# Mutations in a minibinder against AtsE

The target is AtsE from Novosphingobium.

Target sequence: MLLAHGLVVVVLDSHDWRLLRNAGNEAVPVLAPVETPALAEAHHASGTSGQRHADADHAAAVAAWMNRQVAEHKVEHFALIAPPRVLGEVRPHLTPAVERALVKELGKDLIGRHESEILETLRESED

Starting binder sequence: DNLVGVDVEALSDEEVEYYHKRYARRYYELKASGRADEITADFLDALDRLFDEYIRRWYGPDYDNQ

A model of the two together, with the target as the first chain:
């Protein structure tokens, strides 16, 4: 795919997340890391049985952050990269506005990869 | 909204997406509101079956084996 300038790339797994932004353009893309904000999500679920499902809580918190970025007009376009089951945990919580802003979903575990490897993977992926 | 005993493989793509979204949101809402004790085994079984079917259809069979 081609990466527009300012595309925000959200990469996560069950426990962690990273943010990258294309600081370049479509001809010469450059993924630069962006500092992740602290998620207000609690592994302290209010209920007694929530500890087994901390992965779902993390995914929902990332989704809530994405929803706010679009609602506040801070991000126009997202790419979302996570293992398929984590994508399945994020997707239900996305607003329609974020779904329209989401230009790519990639079901891969790339959280530990270098920015250049993530960039190459996105460039080789279909639109 | 009660899918106990329902064959999720018989649902349309639209129905799988719709019910998975509703079950996932309800699950999160109960946990976030301190009502996790209201989550039944039947509800979790339905959510798990919907989730697995959603993944199979949207991400292909190979994603479940990774």
């Amino acid at each position: 795919m081609l990466l527009a300038h300012g595309l925000v790339v959200v990469v996560l797994d069950s426990h962690d997340w990273r943010l990258l932004r294309n600081a370049g353009n479509e001809a010469v893309p450059v993924l630069a890391p962006v500092e992740t904000p602290a998620l207000a999500e609690a592994h302290h679920a209010s209920g007694t049985s929530g500890q087994r499902h901390a992965d779902a809580d993390h995914a929902a918190a990332v989704a809530a952050w994405m929803n706010r970025q679009v609602a506040e007009h801070k991000v126009e376009h997202f790419a979302l990269i996570a293992p398929p089951r984590v994508l399945g945990e994020v997707r239900p919580h996305l607003t329609p506005a974020v779904e329209r802003a989401l230009v790519k979903e990639l079901g891969k575990d790339l959280i530990g990869r270098h920015e250049s490897e993530i960039l190459e993977t996105l460039r080789e992926s279909e639109d | 909204d009660n899918l106990v005993g329902v064959d999720v493989e018989a649902l349309s793509d639209e129905e799988v997406e719709y019910y998975h979204k509703r079950y996932a949101r309800r699950y999160y809402e109960l946990k976030a509101s301190g009502r996790a004790d209201e989550i039944t085994a039947d509800f979790l079984d339905a959510l798990d079956r919907l989730f697995d079917e959603y993944i199979r259809r949207w991400y292909g069979p190979d994603y479940d084996n990774q």

All structures and changes in binding described here are computed predictions, not laboratory measurements.

## Y27F and F51K

The binder's Tyr27 rests against target His53, and its Phe51 lies across target Arg85, Gly88 and Glu89. When Y27F and F51K are introduced, the predicted complex is weaker, and the starting design is kept. The mutant has no reliable pose. A positive charge beside target Arg85 may be unfavorable, but the loss of the tyrosine hydroxyl could also contribute.

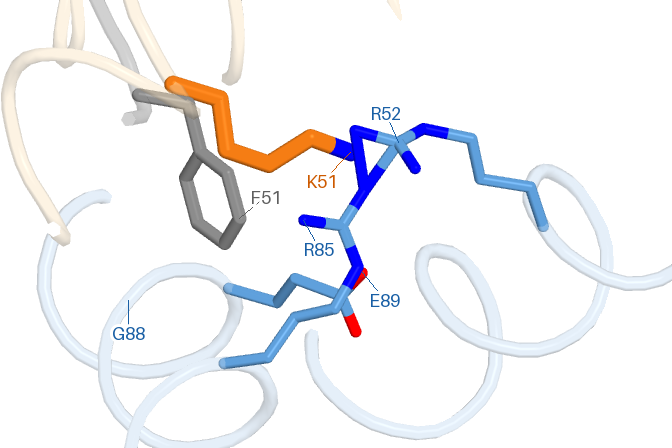
F51K near target Arg85, Gly88 and Glu89, with the old side chain in gray, the new one in orange and target residues in blue. The close-ups each come from a single predicted structure, whose polar contacts are dashed; the description keeps to bonds found in a majority of the models.

## R25Y, D52S and Y63M

Binder Arg25 hydrogen-bonds to the backbone of target Pro92, Asp52 forms a salt bridge with target Arg85, and Tyr63 touches target Pro84 and Gly107. Against the best design so far, this mutant is predicted to bind far worse, and it is dropped. Its position on the target is uncertain. Giving up two polar links at once is a plausible cause.

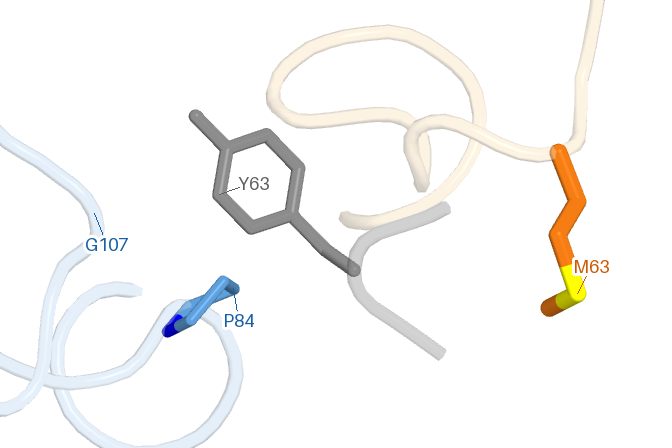
Y63M near target Pro84 and Gly107, with the mutant laid onto the earlier design's pose.

## Y59M

Binder Tyr59 packs against target Pro84 and Leu87 and hydrogen-bonds to target Glu105. Under Y59M, predicted affinity moves downward, so the tyrosine stays. No dependable pose emerges. Methionine is hydrophobic but has neither a flat ring nor a hydroxyl, and this site probably uses one or both.

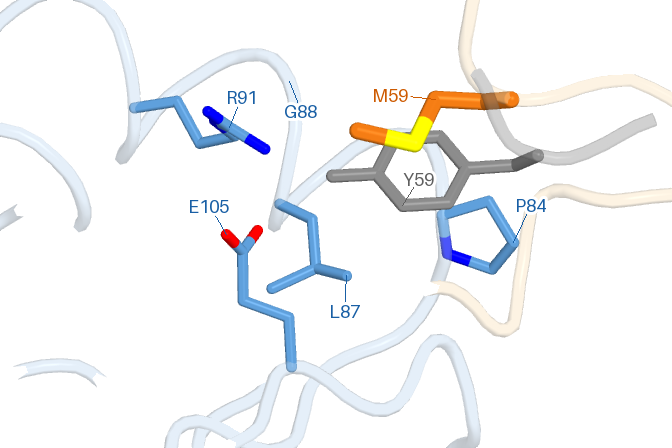
Y59M near target Pro84, Leu87 and Glu105.

## A32K, A36G and I55S

Binder Ala32 and Ala36 make no lasting contact with the target, whereas Ile55 sits against target Pro84. The triple mutant is predicted to be a far worse binder than the best design so far and is set aside. It cannot be placed with confidence. Serine removes hydrophobic surface from the interface, and the other mutations may affect the binder's own fold.

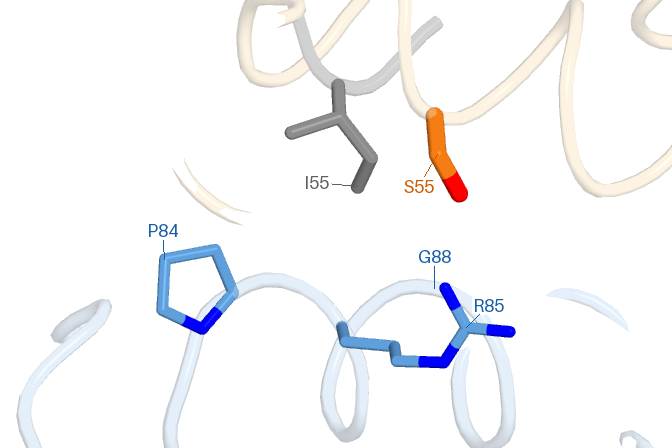
I55S near target Pro84, Arg85 and Gly88.

## K21Y, Y59L and Y63P

Binder Lys21 leans on target Pro92. Binder Tyr59 meets target Pro84, Leu87 and Glu105, and Tyr63 meets target Pro84 and Gly107. It would seem that these mutations leave predicted affinity much lower, and none is kept. The pose is unresolved. Both aromatic rings around target Pro84 are gone, a likely cost, although the three effects cannot be separated.

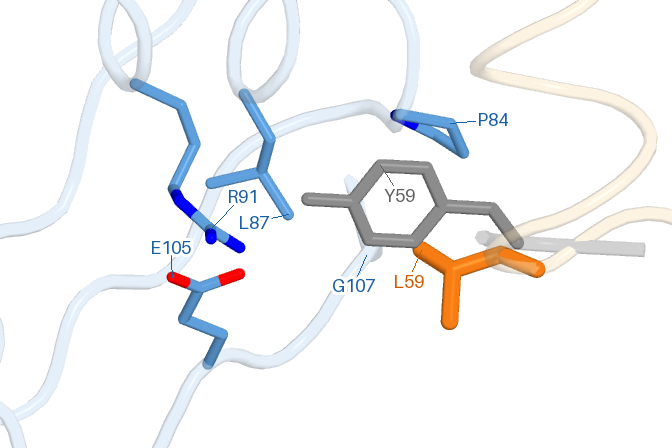
Y59L near target Pro84, Leu87 and Glu105, with the mutant laid onto the earlier design's pose.

## I55H and Y59F

Binder Ile55 and Tyr59 both touch target Pro84, and the tyrosine also reaches target Leu87 and Glu105. With I55H and Y59F in place, the modelled complex is much weaker, and the pair is discarded. There is no trustworthy pose. Phenylalanine keeps the ring but cannot hydrogen-bond to Glu105, while histidine brings polarity to a hydrophobic contact. Either could be responsible.

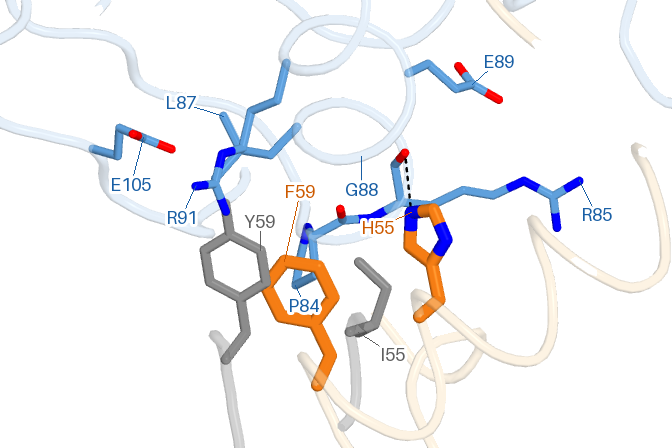
Y59F and I55H near target Pro84, Arg85, Leu87 and Glu105.

## I55S

Here the binder's Ile55, which covers target Pro84, is changed alone. The mutant compares unfavorably with the best design so far in predicted binding, and isoleucine stays. Again no pose is convincing. A small polar side chain is probably a poor partner for the proline's hydrocarbon ring. The drop is smaller than with A32K and A36G present, suggesting that they added a cost.

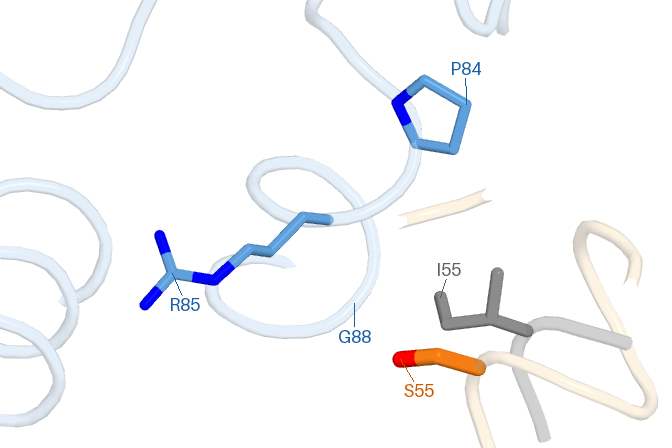
I55S near target Pro84, Arg85 and Gly88.

## V8I, Y27M and Y28F

Binder Val8 lies in a loop without steady target contact. Binder Tyr27 touches target His53, and Tyr28 touches target Ala60 and His93. Under these mutations, predicted affinity moves upward, and the mutant becomes the best design so far.

Met27 and Phe28 keep the same partners, and Ile8 still makes no steady contact. Binder Arg25 gains a hydrogen bond to the backbone of target Leu94. Less polar side chains may suit this patch, since neither tyrosine hydrogen-bonded to the target, but no single mutation can be credited.

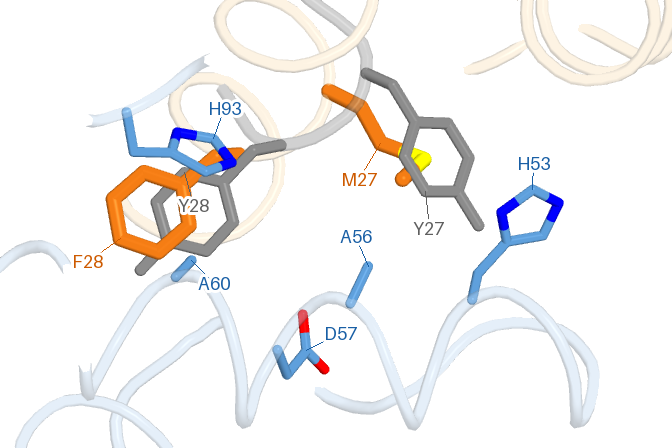
Y28F and Y27M near target His53, Ala60 and His93.

## A24T and F51L

Binder Ala24 sits against target Pro92, and Phe51 spans target Arg85, Gly88 and Glu89. This mutant is expected to bind far worse than the best design so far and is not retained. It finds no well-defined pose. Enlarging one contact residue while shrinking another may upset how the two binder helices sit on the target.

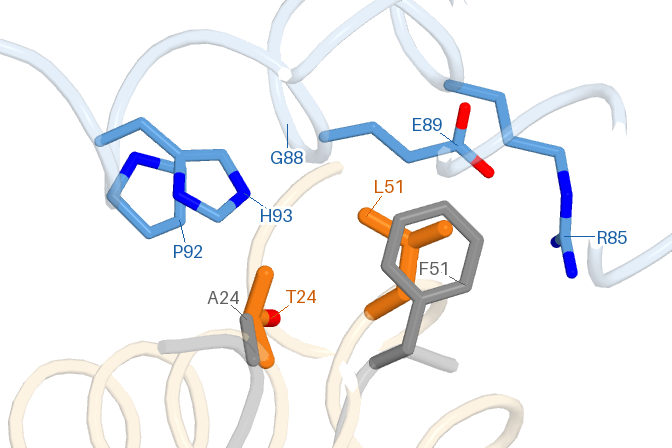
F51L and A24T near target Arg85, Gly88, Glu89 and Pro92.

## H20F

Binder His20 packs against target Pro92. It would seem that H20F leaves predicted affinity far lower, so histidine is kept. The mutant's placement is unreliable. Phenylalanine can ordinarily stack on proline, so the old contact does not explain the loss, though histidine's polar ring nitrogens may matter.

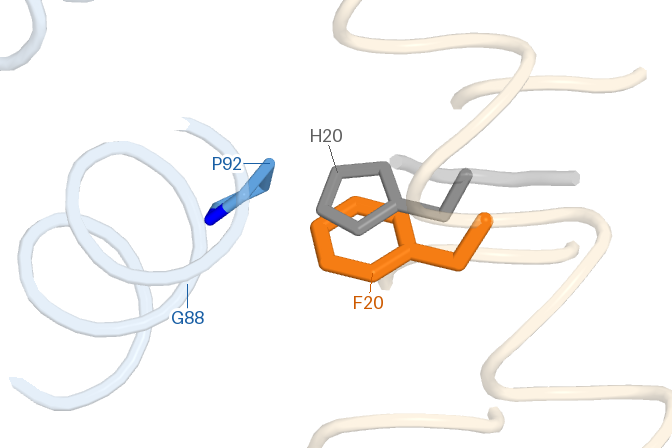
H20F near target Gly88 and Pro92.

## A24T

Binder Ala24, whose methyl group meets target Pro92, is now mutated alone. When A24T is introduced, the predicted complex is weaker, and alanine remains. Thr24 still touches Pro92. Its branched, partly polar side chain may fit this close approach less well, and threonine also favors a helix less than alanine does.

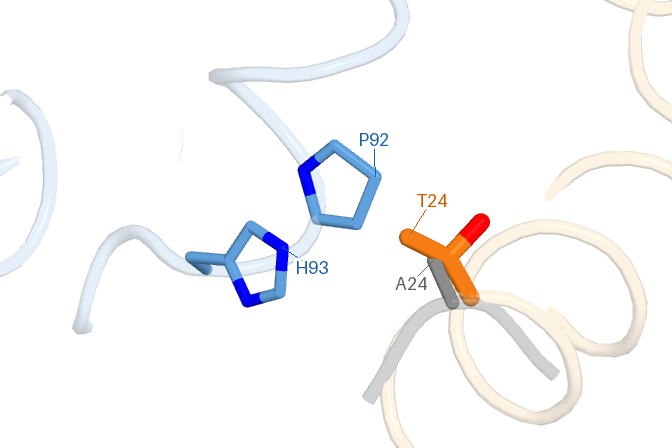
A24T near target Pro92 and His93.

## F51L and I55V

Binder Phe51 covers target Arg85, Gly88 and Glu89, and in the current design Ile55 rests on target Arg85. Set against the best design so far, the double mutant has better predicted binding and takes its place.

Leu51 keeps the phenylalanine's partners, and Val55 touches both Pro84 and Arg85 of the target. Binder His20 now packs on target Gly88 and hydrogen-bonds to its backbone. Binder Lys31 gains a hydrogen bond to the backbone of target His53, while Arg25 loses its bond to target Leu94. Smaller hydrophobic side chains may let the helices settle closer. F51L also appeared in an unfavorable pairing with A24T, so its effect may depend on its companions.

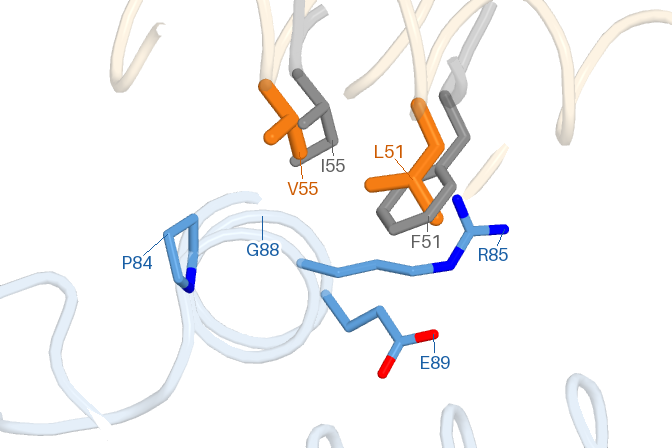
F51L and I55V near target Pro84, Arg85, Gly88 and Glu89.

## H20F and L51F

Binder His20 touches target Gly88 and Pro92 and hydrogen-bonds to the Gly88 backbone. Binder Leu51 lies on target Arg85, Gly88 and Glu89. Under H20F and L51F, computed affinity falls steeply, and both are rejected. No pose is well supported. Phe20 cannot make the hydrogen bond, and two phenyl rings may crowd the surface around the glycine.

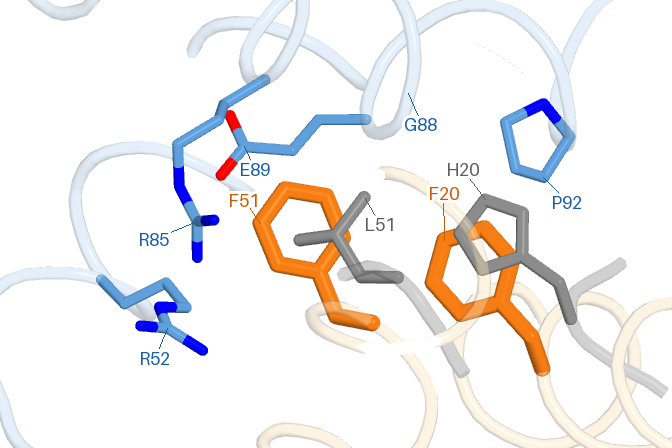
L51F and H20F near target Arg85, Gly88, Glu89 and Pro92.

## A24W, F28Q and D52E

Binder Ala24 contacts target Pro92, Phe28 contacts target Ala60 and His93, and Asp52 pairs with target Arg85. The mutant is predicted to be a far worse binder than the best design so far, which stands.

The binder adopts a different pose, with Trp24 against target Arg21 and Val34, while Gln28 and Glu52 make no lasting contact. Tryptophan is probably too large for the place beside Pro92, and glutamine gives up hydrophobic packing, though neither effect is isolated.

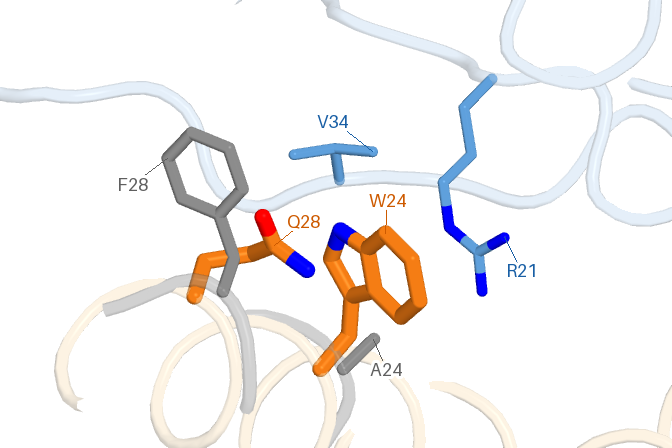
A24W and F28Q with target Arg21 and Val34, the old binder laid onto the new pose.

## L47Y

Binder Leu47, in the second helix, has no steady contact with the target. It would seem that L47Y leaves predicted affinity higher, and this mutant is now the best design so far.

Tyr47 only grazes target Ala56 and Glu89, and binder His20 loses its packing on target Gly88 while keeping the hydrogen bond. These contacts hardly explain the gain. The larger ring may fill space between the partners or steady the binder's helices.

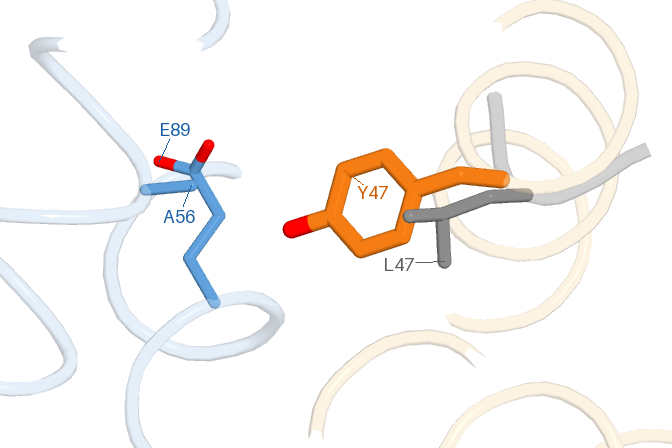
L47Y near target Ala56 and Glu89.

## H20F, R25S and A41E

Binder His20 hydrogen-bonds to the backbone of target Gly88 and touches target Pro92. Binder Arg25 hydrogen-bonds to the Pro92 backbone, and Ala41 brushes target Thr48. When all three are mutated, the predicted complex is weaker, and the mutant is dropped.

Phe20 packs on Gly88 and Pro92, Ser25 has no steady partner, and Glu41 just reaches target Arg52. That arginine also gains packing from binder Leu44 and a salt bridge with binder Asp45. These additions apparently do not repay the two lost hydrogen bonds to the target backbone.

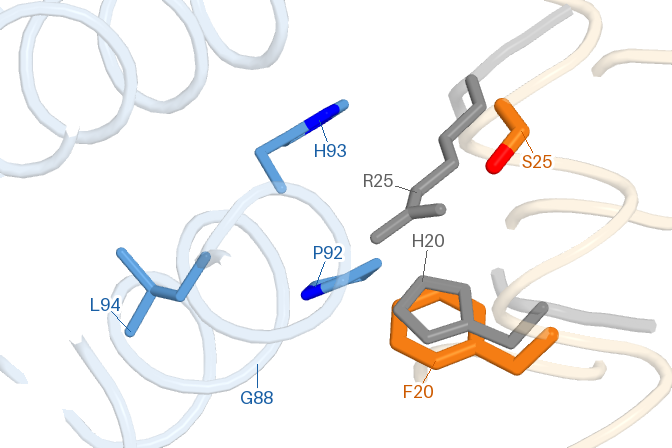
H20F and R25S near target Gly88, Pro92, His93 and Leu94.

## F28L, D48W and V55Y

Binder Phe28 rests on target Ala60 and His93, Asp48 packs and forms a salt bridge with target Arg52, and Val55 touches target Pro84 and Arg85. Compared with the best design so far, predicted binding is far worse, and nothing is carried forward. The pose is indeterminate. The lost charge pair, the lost ring at position 28 and the added bulk at 48 and 55 could each contribute.

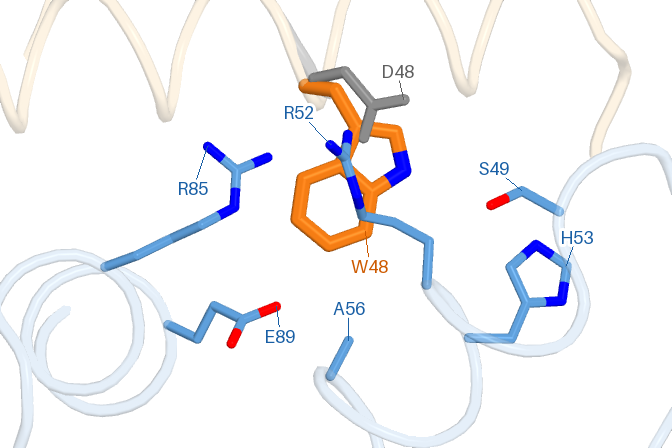
D48W near target Arg52, His53 and Arg85, with the mutant laid onto the earlier design's pose.

## A24T with Tyr47, Leu51 and Val55 in place

Binder Ala24 still lies against target Pro92 in this background. Under A24T, predicted affinity moves downward, so alanine is retained. Thr24 touches both Pro92 and His93 of the target. The extra contact brings no net benefit, which suggests a space better suited to a methyl group.

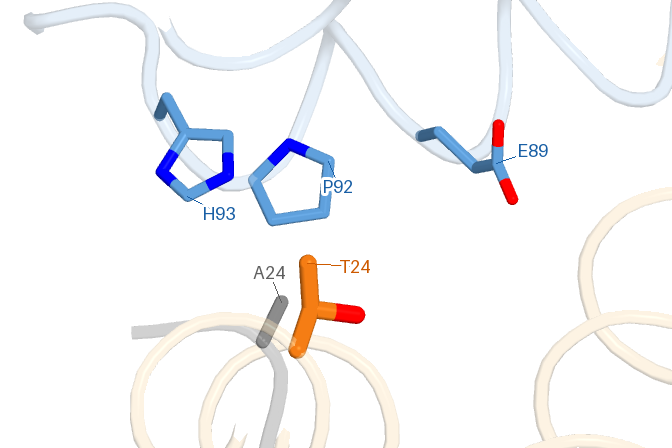
A24T near target Glu89, Pro92 and His93.

## E17Y and A24T

Binder Glu17 has no regular partner on the target, and Ala24 meets target Pro92. This mutant is predicted to be a worse binder than the best design so far and is not adopted.

Tyr17 skims target Glu99, and Thr24 touches target Pro92 and His93. Binder Asp45 gains a salt bridge with target Arg52, while Lys31 stops packing on target Asp57. Since A24T is unfavorable alone, it is the likely cause, and E17Y does not rescue it.

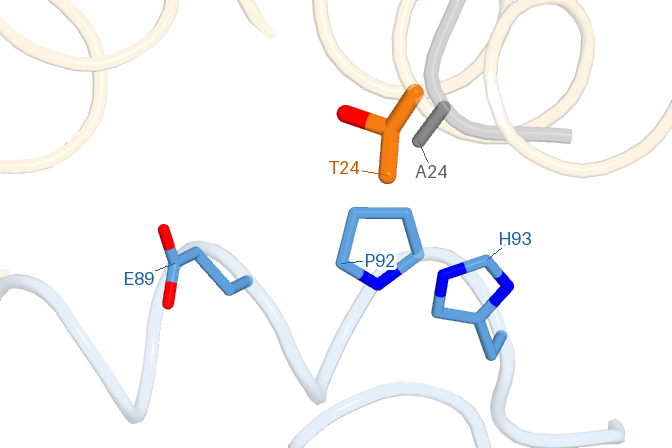
A24T near target Glu89, Pro92 and His93.

## The resulting design

The best design overall carries V8I, Y27M, Y28F, L47Y, F51L and I55V. It is predicted to bind far better than the starting design, with a confidently modelled interface.

Final binder sequence: DNLVGVDIEALSDEEVEYYHKRYARRMFELKASGRADEITADFLDAYDRLLDEYVRRWYGPDYDNQ

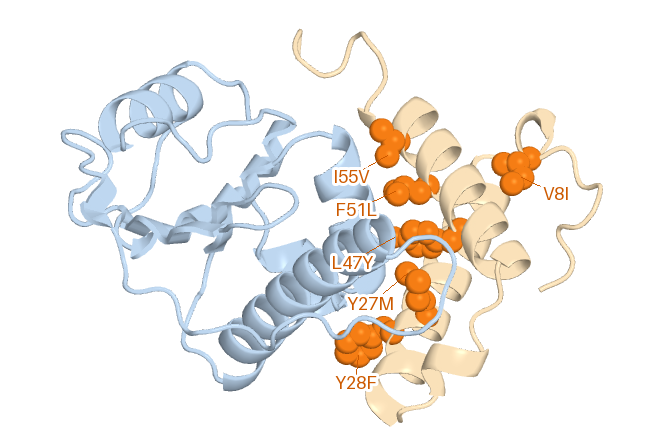
The whole final complex, with the target in pale blue, the binder in pale orange and the side chains that differ from the start as orange spheres.

## What the predictions favor for AtsE

The predictions favor close packing along the target's helical stretch from Pro84 to His93. Around target Pro92, the binder's first helix supplies a small alanine at 24, packing from Lys21, and hydrogen bonds to the target backbone from His20 and Arg25. Binder Phe28 covers target Ala60 and His93, and methionine is accepted beside it at 27.

In the second helix, modest hydrophobic side chains, leucine at 51 and valine at 55, are favored as a pair over target Pro84, Arg85, Gly88 and Glu89, with binder Tyr54 also on Gly88. Position 59 favors tyrosine, whose ring meets target Pro84 and Leu87 and whose hydroxyl reaches target Glu105. Tyrosine is also preferred to leucine at 47, despite little direct contact.

Complementary charges complete the modelled interface: binder Lys31 pairs with target Asp57, binder Asp48 with target Arg52, and binder Asp52 with target Arg85. Mutants that replace either aspartate fare poorly, though always alongside other changes.

The clearest things to avoid, each predicted to weaken binding on its own, are phenylalanine at 20, threonine at 24, serine at 55 and methionine at 59. Combined mutations also argue, less firmly, against lysine at 51 and large rings at 24, 48 or 55.